# Tuning a minibinder against an anti-sigma factor antagonist

A serine stands where a loop runs into a helix on the anti-sigma factor antagonist, offering a polar foothold beside a stretch of hydrophobic surface. This protein is our target, and the binder is a 63-residue minibinder.

Target sequence: MALTIASREVDGVTVLDLNGRITLGEGSVQLREAVRDLISKGSKNILLNMGDVNYIDSSGLGELVSAFTTAKNQGASVKLLGLTKKVKDVLQLTKLYTVFDIYDDEASAIASYK

Starting binder: SISDIADSVGMIFLDLDGRPNVLFEKGGKAVIERVSKEEAERVYEEHREEIEEYKRKADEVLQ

Structure prediction before any mutation:
């Protein structure tokens, strides 16, 4: 099953609700294009809701890191919300857990952009 | 250079603008640094096994 992405605005933060798999091919490409589009349009506060992401491979991991890095370099901020245990374990094993700003609660994540 | 300061090297990647970056560990912290193409090539040559193991580790956990 590929990735689906829904966009919503909350208090000046663009929230992308991700559902499914962020893997080599369609899922990774969809995530890349969605984030690139937001940054190109001047979005500064981007929150990736990963509560329904149940699988990510090394390609998808690379896309997350690329999105974070590009946002930071362009004065935007990409943060993560609601990691599943499996995704959290991958980020810890790959030493990426400390790279991202990660939240368990949407209200707290939204407040962090102030 | 990155090889002089890194405790371990994890990933070399292109950002969304196509510029190379290195993810590495220094002092227990993950660091991402933008590098030239030449430096990226040097880091890969010097840390090839480490970088390939990082990729394998990620893929194994995700089975």
């Amino acid at each position: 099953m590929a990735l689906t992405i829904a966009s919503r605005e909350v208090d000046g933060v663009t929230v992308l609700d991700l559902n499914g798999r962020i893997t080599l091919g369609e899922g990774s490409v969809q995530l890349r294009e969605a984030v690139r589009d937001l940054i190109s349009k001047g979005s500064k506060n981007i929150l990736l809701n990963m509560g329904d992401v149940n699988y990510i491979d090394s390609s998808g991991l690379g896309e997350l890191v690329s999105a974070f890095t590009t946002a930071k370099n362009q004065g935007a901020s990409v943060k993560l919300l609601g990691l599943t245990k499996k995704v959290k374990d991958v980020l810890q094993l790959t030493k990426l857990y400390t790279v991202f700003d990660i939240y368990d609660d949407e209200a707290s994540a939204i407040a962090s952009y102030k | 250079s990155i090889s002089d300061i890194a405790d371990s090297v994890g990933m070399i990647f292109l950002d969304l603008d196509g510029r190379p970056n290195v993810l590495f560990e220094k002092g227990g912290k993950a660091v991402i640094e933008r590098v030239s193409k030449e430096e990226a090539e040097r880091v890969y040559e010097e840390h090839r096994e480490e970088i390939e193991e990082y990729k394998r580790k990620a893929d194994e956990v995700l089975q």

That serine is the target's Ser58. A binder helix lies against it and reaches the target's Val90, Leu93 and Thr94. The binder's strands and an adjoining loop cover the target's Val65 to Thr70 and extend to its Arg32, Arg36 and Lys95.

The structures and binding effects described here all come from computation, and none has been measured. Each mutant is compared with the reference, meaning the best design so far, which is initially the starting binder.

## 1. Lysine to leucine at 57

What does K57L, a hydrophobic replacement in the binder's helix, do? Predicted binding is essentially unchanged, so Lys57 stays. Both side chains only graze the target's Leu93, probably too lightly for their chemistry to matter. The binder's Ala58 settles against the target's Ser58, to no evident benefit.

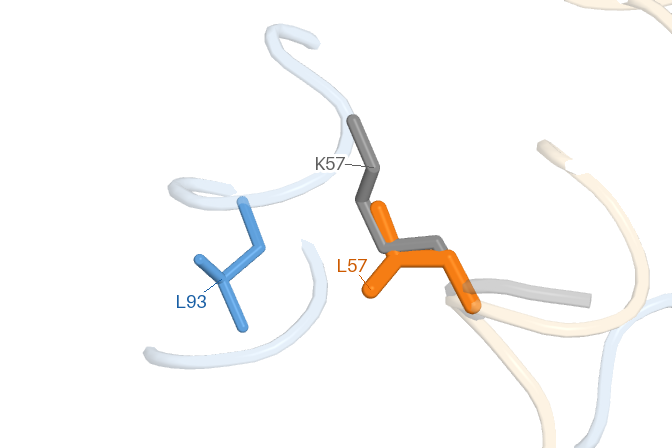
K57L is shown beside Leu93, with the old side chain in gray, the new one in orange and target residues in blue. Only one of the repeated predictions is pictured each time, with dashes for its possible hydrogen bonds; the text counts only contacts that most of the models share.

## 2. Alanine to valine at 30

How does A30V, in the binder's third strand, fare? It is predicted to strengthen binding greatly and becomes the reference. Alanine only brushes the target's Lys95, Thr98 and Val99, whereas valine rests against Lys95 and Val99. Its extra methyl groups plausibly fill a gap, since even lysine has a hydrophobic stem. Elsewhere, the binder's Met11 meets the target's Val65, and the binder's Asp15 gains a backbone hydrogen bond with the target's Arg32.

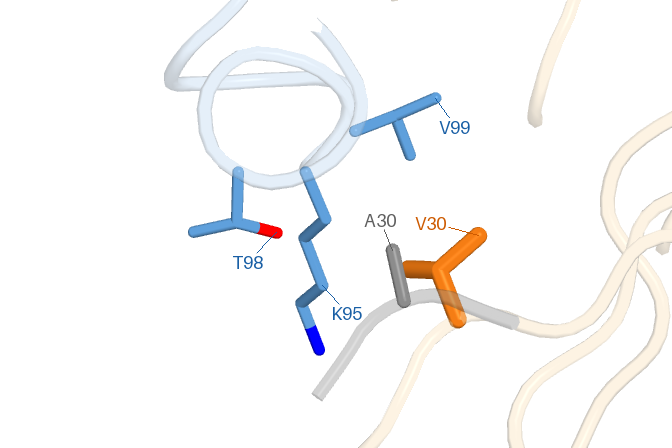
A30V is shown with the target's Lys95, Thr98 and Val99.

## 3. Alanine to tyrosine at 58

What happens when A58Y puts a ring on the binder's helix? The mutant scores far below the reference and is dropped. Alanine makes only light contact, while tyrosine presses on the target's Ser58, Leu61 and Thr94 and hydrogen-bonds to the backbone of its Ser58 and Gly62.

Farther away, however, the binder's Phe13 leaves the target's Ser66, and the binder's Glu25 loses its packing against the target's Lys95. The bulky ring may shift the whole binder, so that local gains cost more elsewhere.

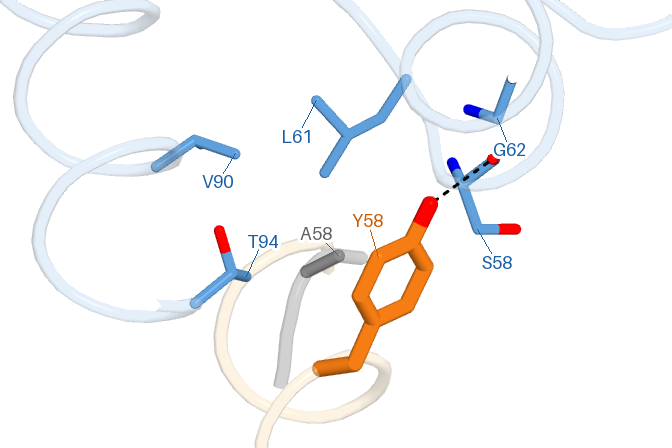
A58Y is shown with the target's Ser58, Leu61, Gly62, Val90 and Thr94.

## 4. Phenylalanine to tyrosine at 13

What comes of adding a hydroxyl to the binder's first strand with F13Y? It is predicted to weaken binding sharply, and Phe13 remains. Both rings lie on the target's Val65, Ser66 and Thr69, and tyrosine adds a hydrogen bond to Thr69. But the binder's Met11 loses the target's Val65. The new bond may not repay the cost of accommodating a polar group.

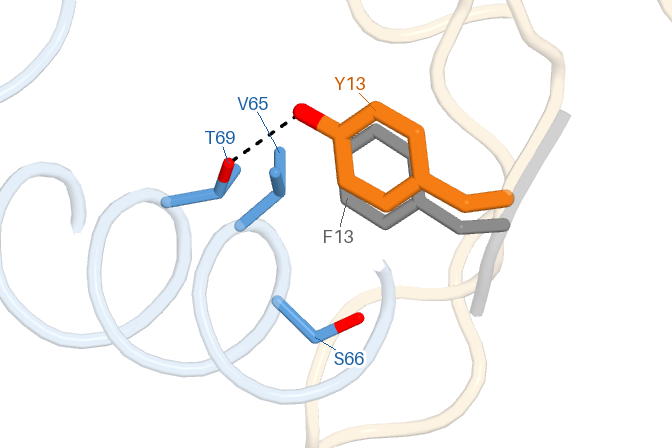
F13Y is shown with the target's Val65, Ser66 and Thr69.

## 5. Glutamine to leucine at 63

Does Q63L, at the binder's C-terminus, make a difference? It scores level with the reference and is not kept. Neither residue holds a lasting contact with the target in this comparison, which may explain the indifference, although the binder's Met11 does pick up the target's Leu61.

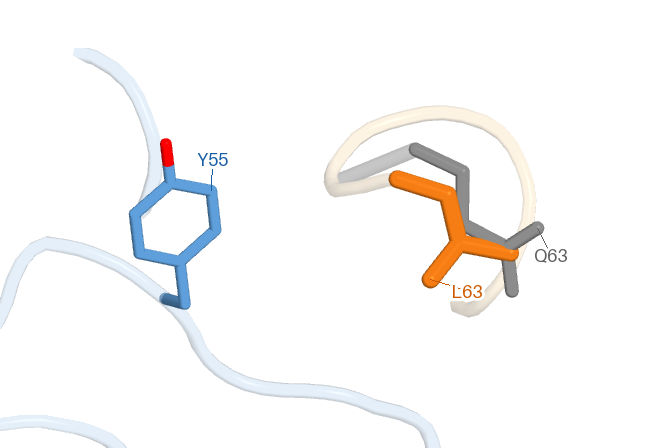
Q63L is shown with the target's Tyr55.

## 6. Lysine to tyrosine at 55

How does the binder's helix respond to K55Y? The mutant is predicted to bind better and becomes the reference, carrying A30V+K55Y. Here lysine and tyrosine both just skim the target's Ser58, while the binder's Asp59 gains packing against that serine. The ring might help position this part of the helix, but its own contacts do not explain the gain.

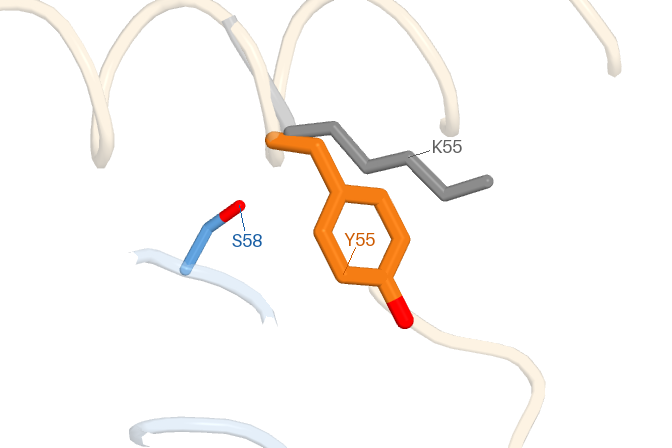
K55Y is shown with the target's Ser58.

## 7. Aspartate to serine at 15

What follows when D15S removes a charge from the binder's first strand? It is strongly disfavored by the calculation, so Asp15 stays. Aspartate lightly touches the target's Ser66, Thr70 and Asn73, and serine brushes only Ser66 and Thr70. The binder's Asp17 also loses its hydrogen bond to the target's Gln74, and the binder's Asp59 loosens from the target's Ser58. Asp15 may matter mainly by holding its neighbours in place.

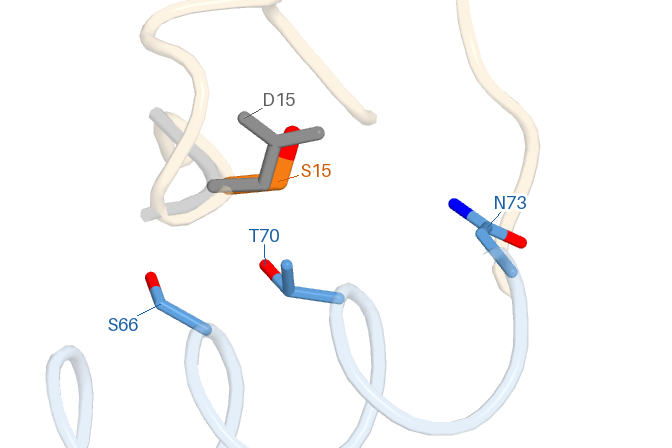
D15S is shown with the target's Ser66, Thr70 and Asn73.

## 8. Methionine to phenylalanine at 11

How does an aromatic ring do in the same strand, with M11F? Predicted binding is much weaker, and the reference stands. Phenylalanine keeps methionine's contact with the target's Val65 and adds its Leu96, while the binder's Asp59 loses packing against the target's Ser58. A rigid ring may fit this space less well than a flexible chain, despite touching more.

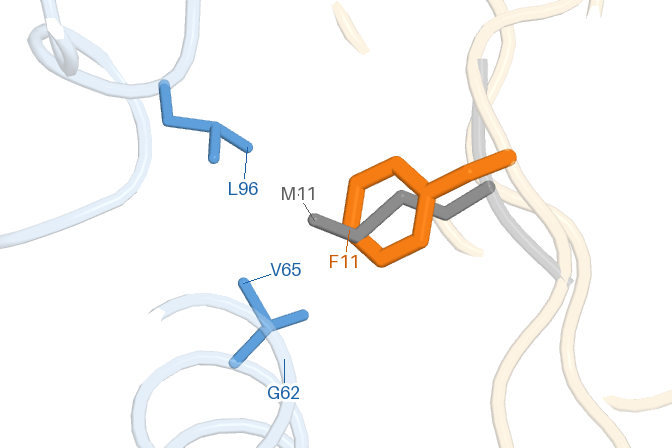
M11F is shown with the target's Gly62, Val65 and Leu96.

## 9. Tyrosine to histidine at 55

What about a smaller, more polar ring in the binder's helix, through Y55H? This mutant scores far below the reference, so the tyrosine is retained. Histidine skims the target's Ser58 just as tyrosine does, and nothing else shifts. The contacts leave the loss unexplained, though a ring alone is evidently not enough.

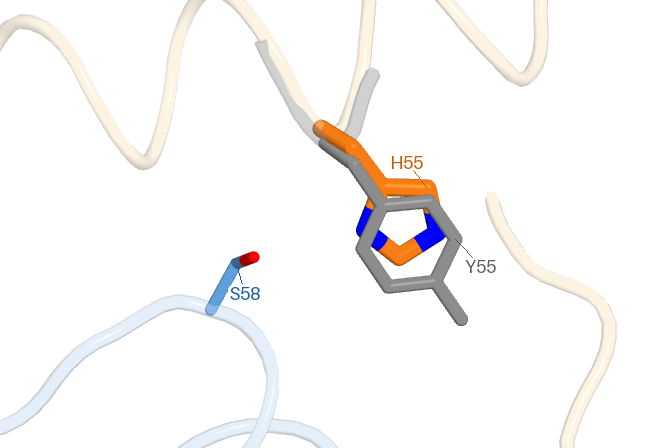
Y55H is shown with the target's Ser58.

## 10. Aspartate to asparagine at 15

What if the binder keeps aspartate's shape without its charge, through D15N? The change is predicted to weaken binding greatly and is discarded. Like serine, asparagine brushes the target's Ser66 and Thr70 but not its Asn73. The bond between the binder's Asp17 and the target's Gln74 disappears again, and the binder's Ile32 leaves the target's Phe68. Since both neutral replacements fare poorly, the carboxylate itself seems important.

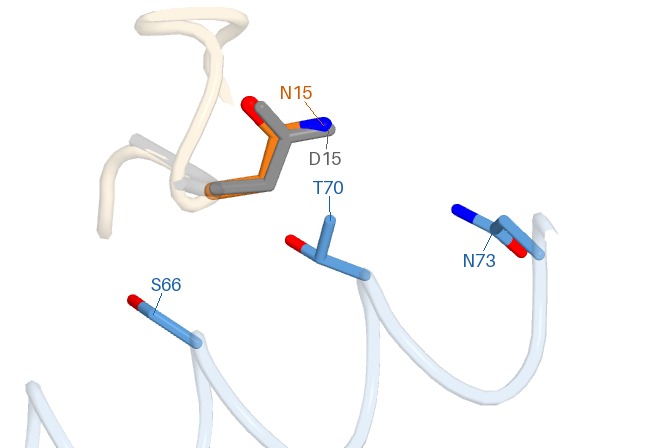
D15N is shown with the target's Ser66, Thr70 and Asn73.

## 11. Isoleucine to valine at 32

What is the effect of I32V, which trims a carbon from the binder's third strand? The mutant is predicted to bind far worse, and Ile32 stays. Isoleucine rests on the target's Phe68, whereas valine merely grazes its Thr69. The extra carbon probably supplies the reach needed to cover that hydrophobic ring.

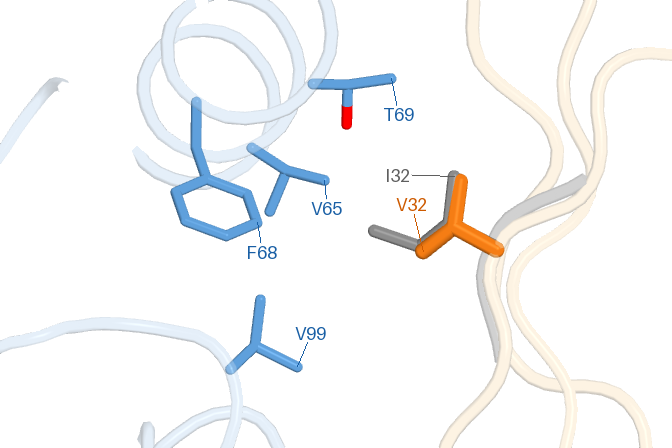
I32V is shown with the target's Val65, Phe68, Thr69 and Val99.

## 12. Methionine to leucine at 11

How does a branched chain compare in the binder's first strand, with M11L? It scores well below the reference, by a large margin, and is dropped. Leucine still meets the target's Val65, but the binder's Asp59 loses its packing on the target's Ser58 and its bond to that residue's backbone. Taken with M11F, this suggests that methionine's slim, unbranched shape helps the binder seat itself.

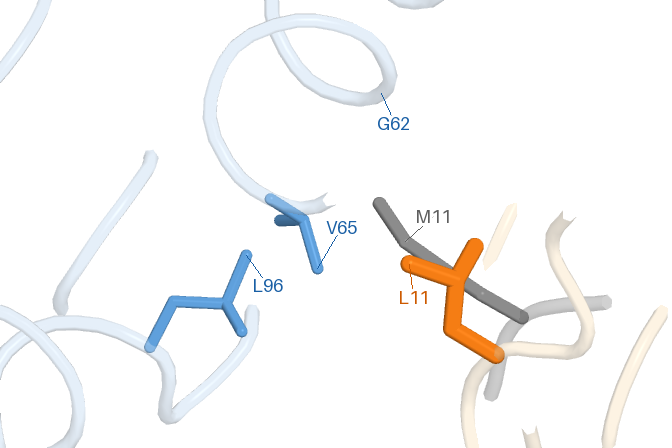
M11L is shown with the target's Gly62, Val65 and Leu96.

## 13. Leucine to tyrosine at 16

What does L16Y do in the binder's loop? It is favored by the calculation, and A30V+K55Y+L16Y becomes the reference. Leucine nestles among the target's Arg32, Val35, Arg36, Ser66, Ala67 and Thr70, with a backbone hydrogen bond to Thr70. Tyrosine preserves all of this and adds a hydrogen bond to the target's Glu63. The pocket appears to suit a hydrophobic body with a polar tip. The binder's Tyr55 also settles onto the target's Ser58.

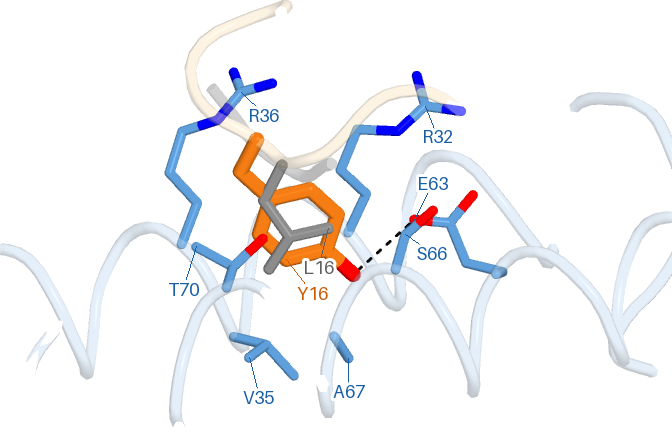
L16Y is shown with the target's Arg32, Val35, Arg36, Glu63, Ser66, Ala67 and Thr70.

## 14. Tyrosine to histidine at 54

How does Y54H, in the binder's helix, turn out? It is predicted to weaken binding substantially, so Tyr54 remains. Both rings lie against the target's Thr94 and hydrogen-bond to its backbone. Yet the binder's Val30 loses the target's Lys95, and the binder's Asp59 loosens from the target's Ser58. A smaller, more polar ring may support this arrangement less well.

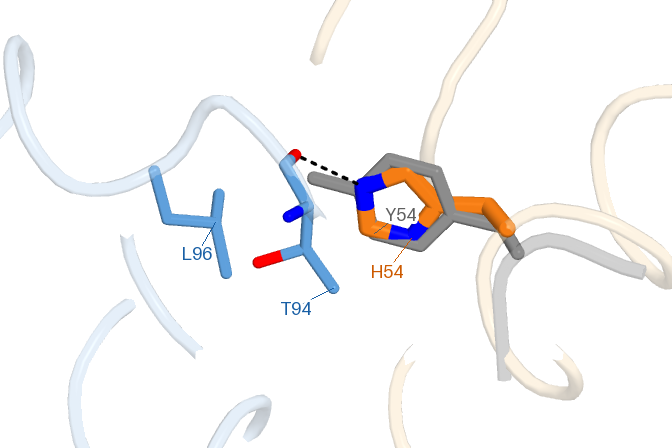
Y54H is shown with the target's Thr94 and Leu96.

## 15. Glutamate to aspartate at 25

What happens when E25D shortens an acid in the binder's second strand? The calculation strongly disfavors it, and Glu25 stays. The salt bridge to the target's Lys95 survives, but the packing against that lysine does not. Binder hydrogen bonds to the target's Gln74 and the backbone of its Ser58 also vanish. Glutamate's length probably lets the charges pair without pulling the interface out of place.

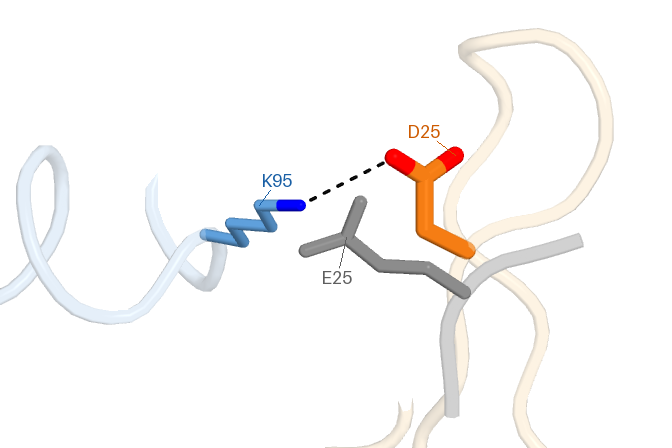
E25D is shown with the target's Lys95.

## 16. Leucine to isoleucine at 62

Does it matter where a side chain branches, as with L62I near the end of the binder's helix? The mutant is predicted to bind much worse and is set aside. Leucine contacts the target's Ile56, Asp57, Val87 and Val90. Isoleucine keeps Ile56 and Asp57 but trades the valines for the target's Tyr55 and a backbone hydrogen bond with its Lys86. Leaving that hydrophobic patch is the likely cost.

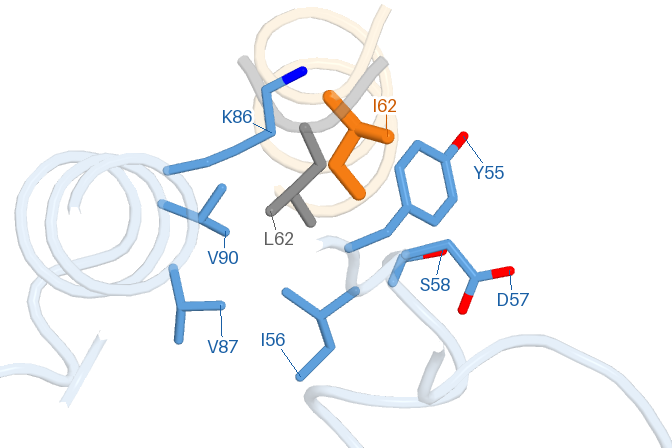
L62I is shown with the target's Tyr55, Ile56, Asp57, Ser58, Lys86, Val87 and Val90.

## 17. Tyrosine to phenylalanine at 54

What does removing a hydroxyl from the binder's helix with Y54F do? The mutant scores about the same as the reference, which keeps Tyr54. Phenylalanine still lies against the target's Thr94 but cannot hydrogen-bond to it, and the binder's Leu23 gains the target's Val65. Histidine keeps the bond and fares poorly, so the six-membered ring appears to matter more than the bond.

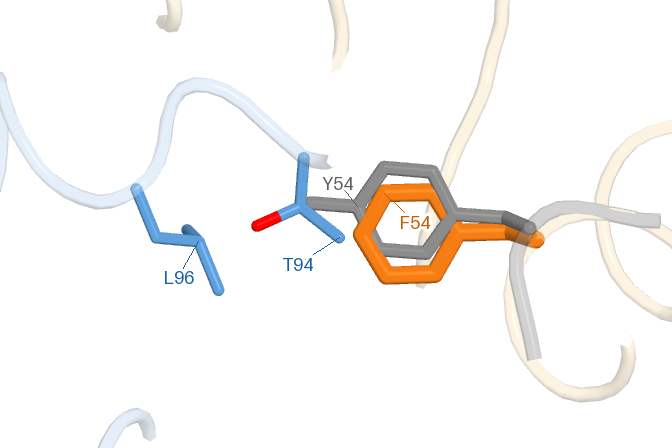
Y54F is shown with the target's Thr94 and Leu96.

## 18. Tyrosine to arginine at 16

How does a positive charge fare in the binder's loop, with Y16R? It scores far below the reference and is not kept. Tyrosine fills the pocket and bonds to the target's Glu63, but the arginine mutant yields no reliable bound arrangement, so its contacts cannot be read. Repulsion from the target's Arg32 and Arg36 is a plausible cause, though only an inference.

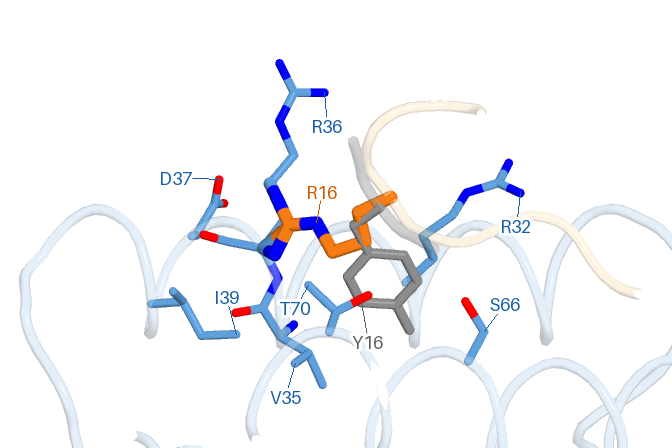
Y16R is shown with the target's Arg32, Val35, Arg36, Asp37, Ile39, Ser66 and Thr70.

## 19. Aspartate to glutamine at 59

What does a longer, neutral side chain bring to the binder's helix in D59Q? It is predicted to weaken binding, and Asp59 stays. Aspartate sits snugly against the target's Ser58, hydrogen-bonding to its side chain and backbone. Glutamine keeps those bonds and adds one to the target's Tyr55, but neither it nor the binder's Tyr55 packs against the serine. A short acid may fit better at the start of a helix, where backbone amides welcome negative charge.

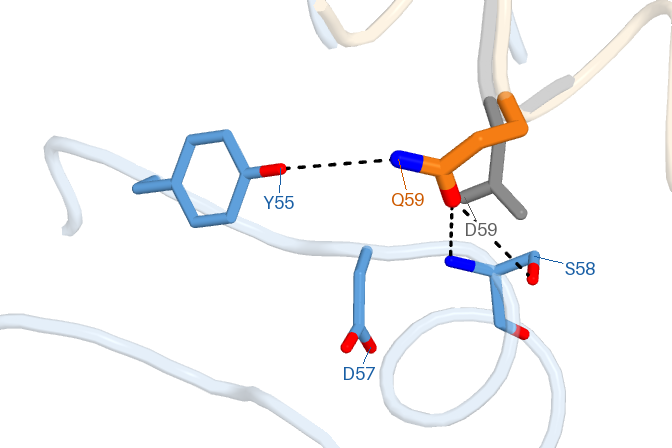
D59Q is shown with the target's Tyr55, Asp57 and Ser58.

## The resulting design

The best design carries A30V+K55Y+L16Y. It is predicted to bind far better than the starting binder, and its modelled interface is confident.

Final binder: SISDIADSVGMIFLDYDGRPNVLFEKGGKVVIERVSKEEAERVYEEHREEIEEYYRKADEVLQ

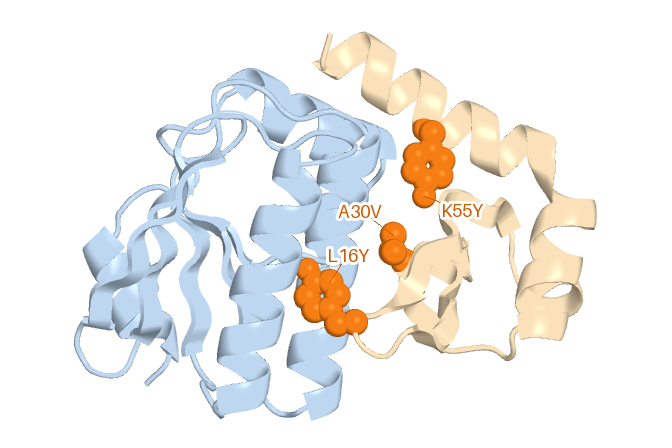
The whole final complex is shown with the target in pale blue, the binder in pale orange and the side chains that differ from the start as orange spheres.

## What this target wants from a binder

The predictions favor hydrophobic side chains of closely matched shape. On the binder's strands, these are Val30 against the target's Lys95 and Val99, Ile32 against its Phe68, and Met11 and Phe13 over its Val65. On the binder's helix, they are Leu62 against the target's Val87 and Val90, and tyrosine or phenylalanine at 54 against its Thr94.

Among polar groups, the calculation favors the binder's Tyr16 reaching the target's Glu63, its Glu25 pairing with the target's Lys95, and its Asp59 holding the target's Ser58. It also prefers the binder's Asp15 and Tyr55, although their direct contacts are modest. Leucine at binder position 57 or 63 makes little predicted difference.

The predictions argue against a bulky ring at binder position 58, a hydroxyl on the ring at 13, arginine at 16, histidine at 54 or 55, and shorter side chains at 25 or 32. They also disfavor neutral replacements at 15 or 59, a ring or branch at 11, and isoleucine at 62. Throughout, they favor a new contact mainly when the rest of the interface stays in place.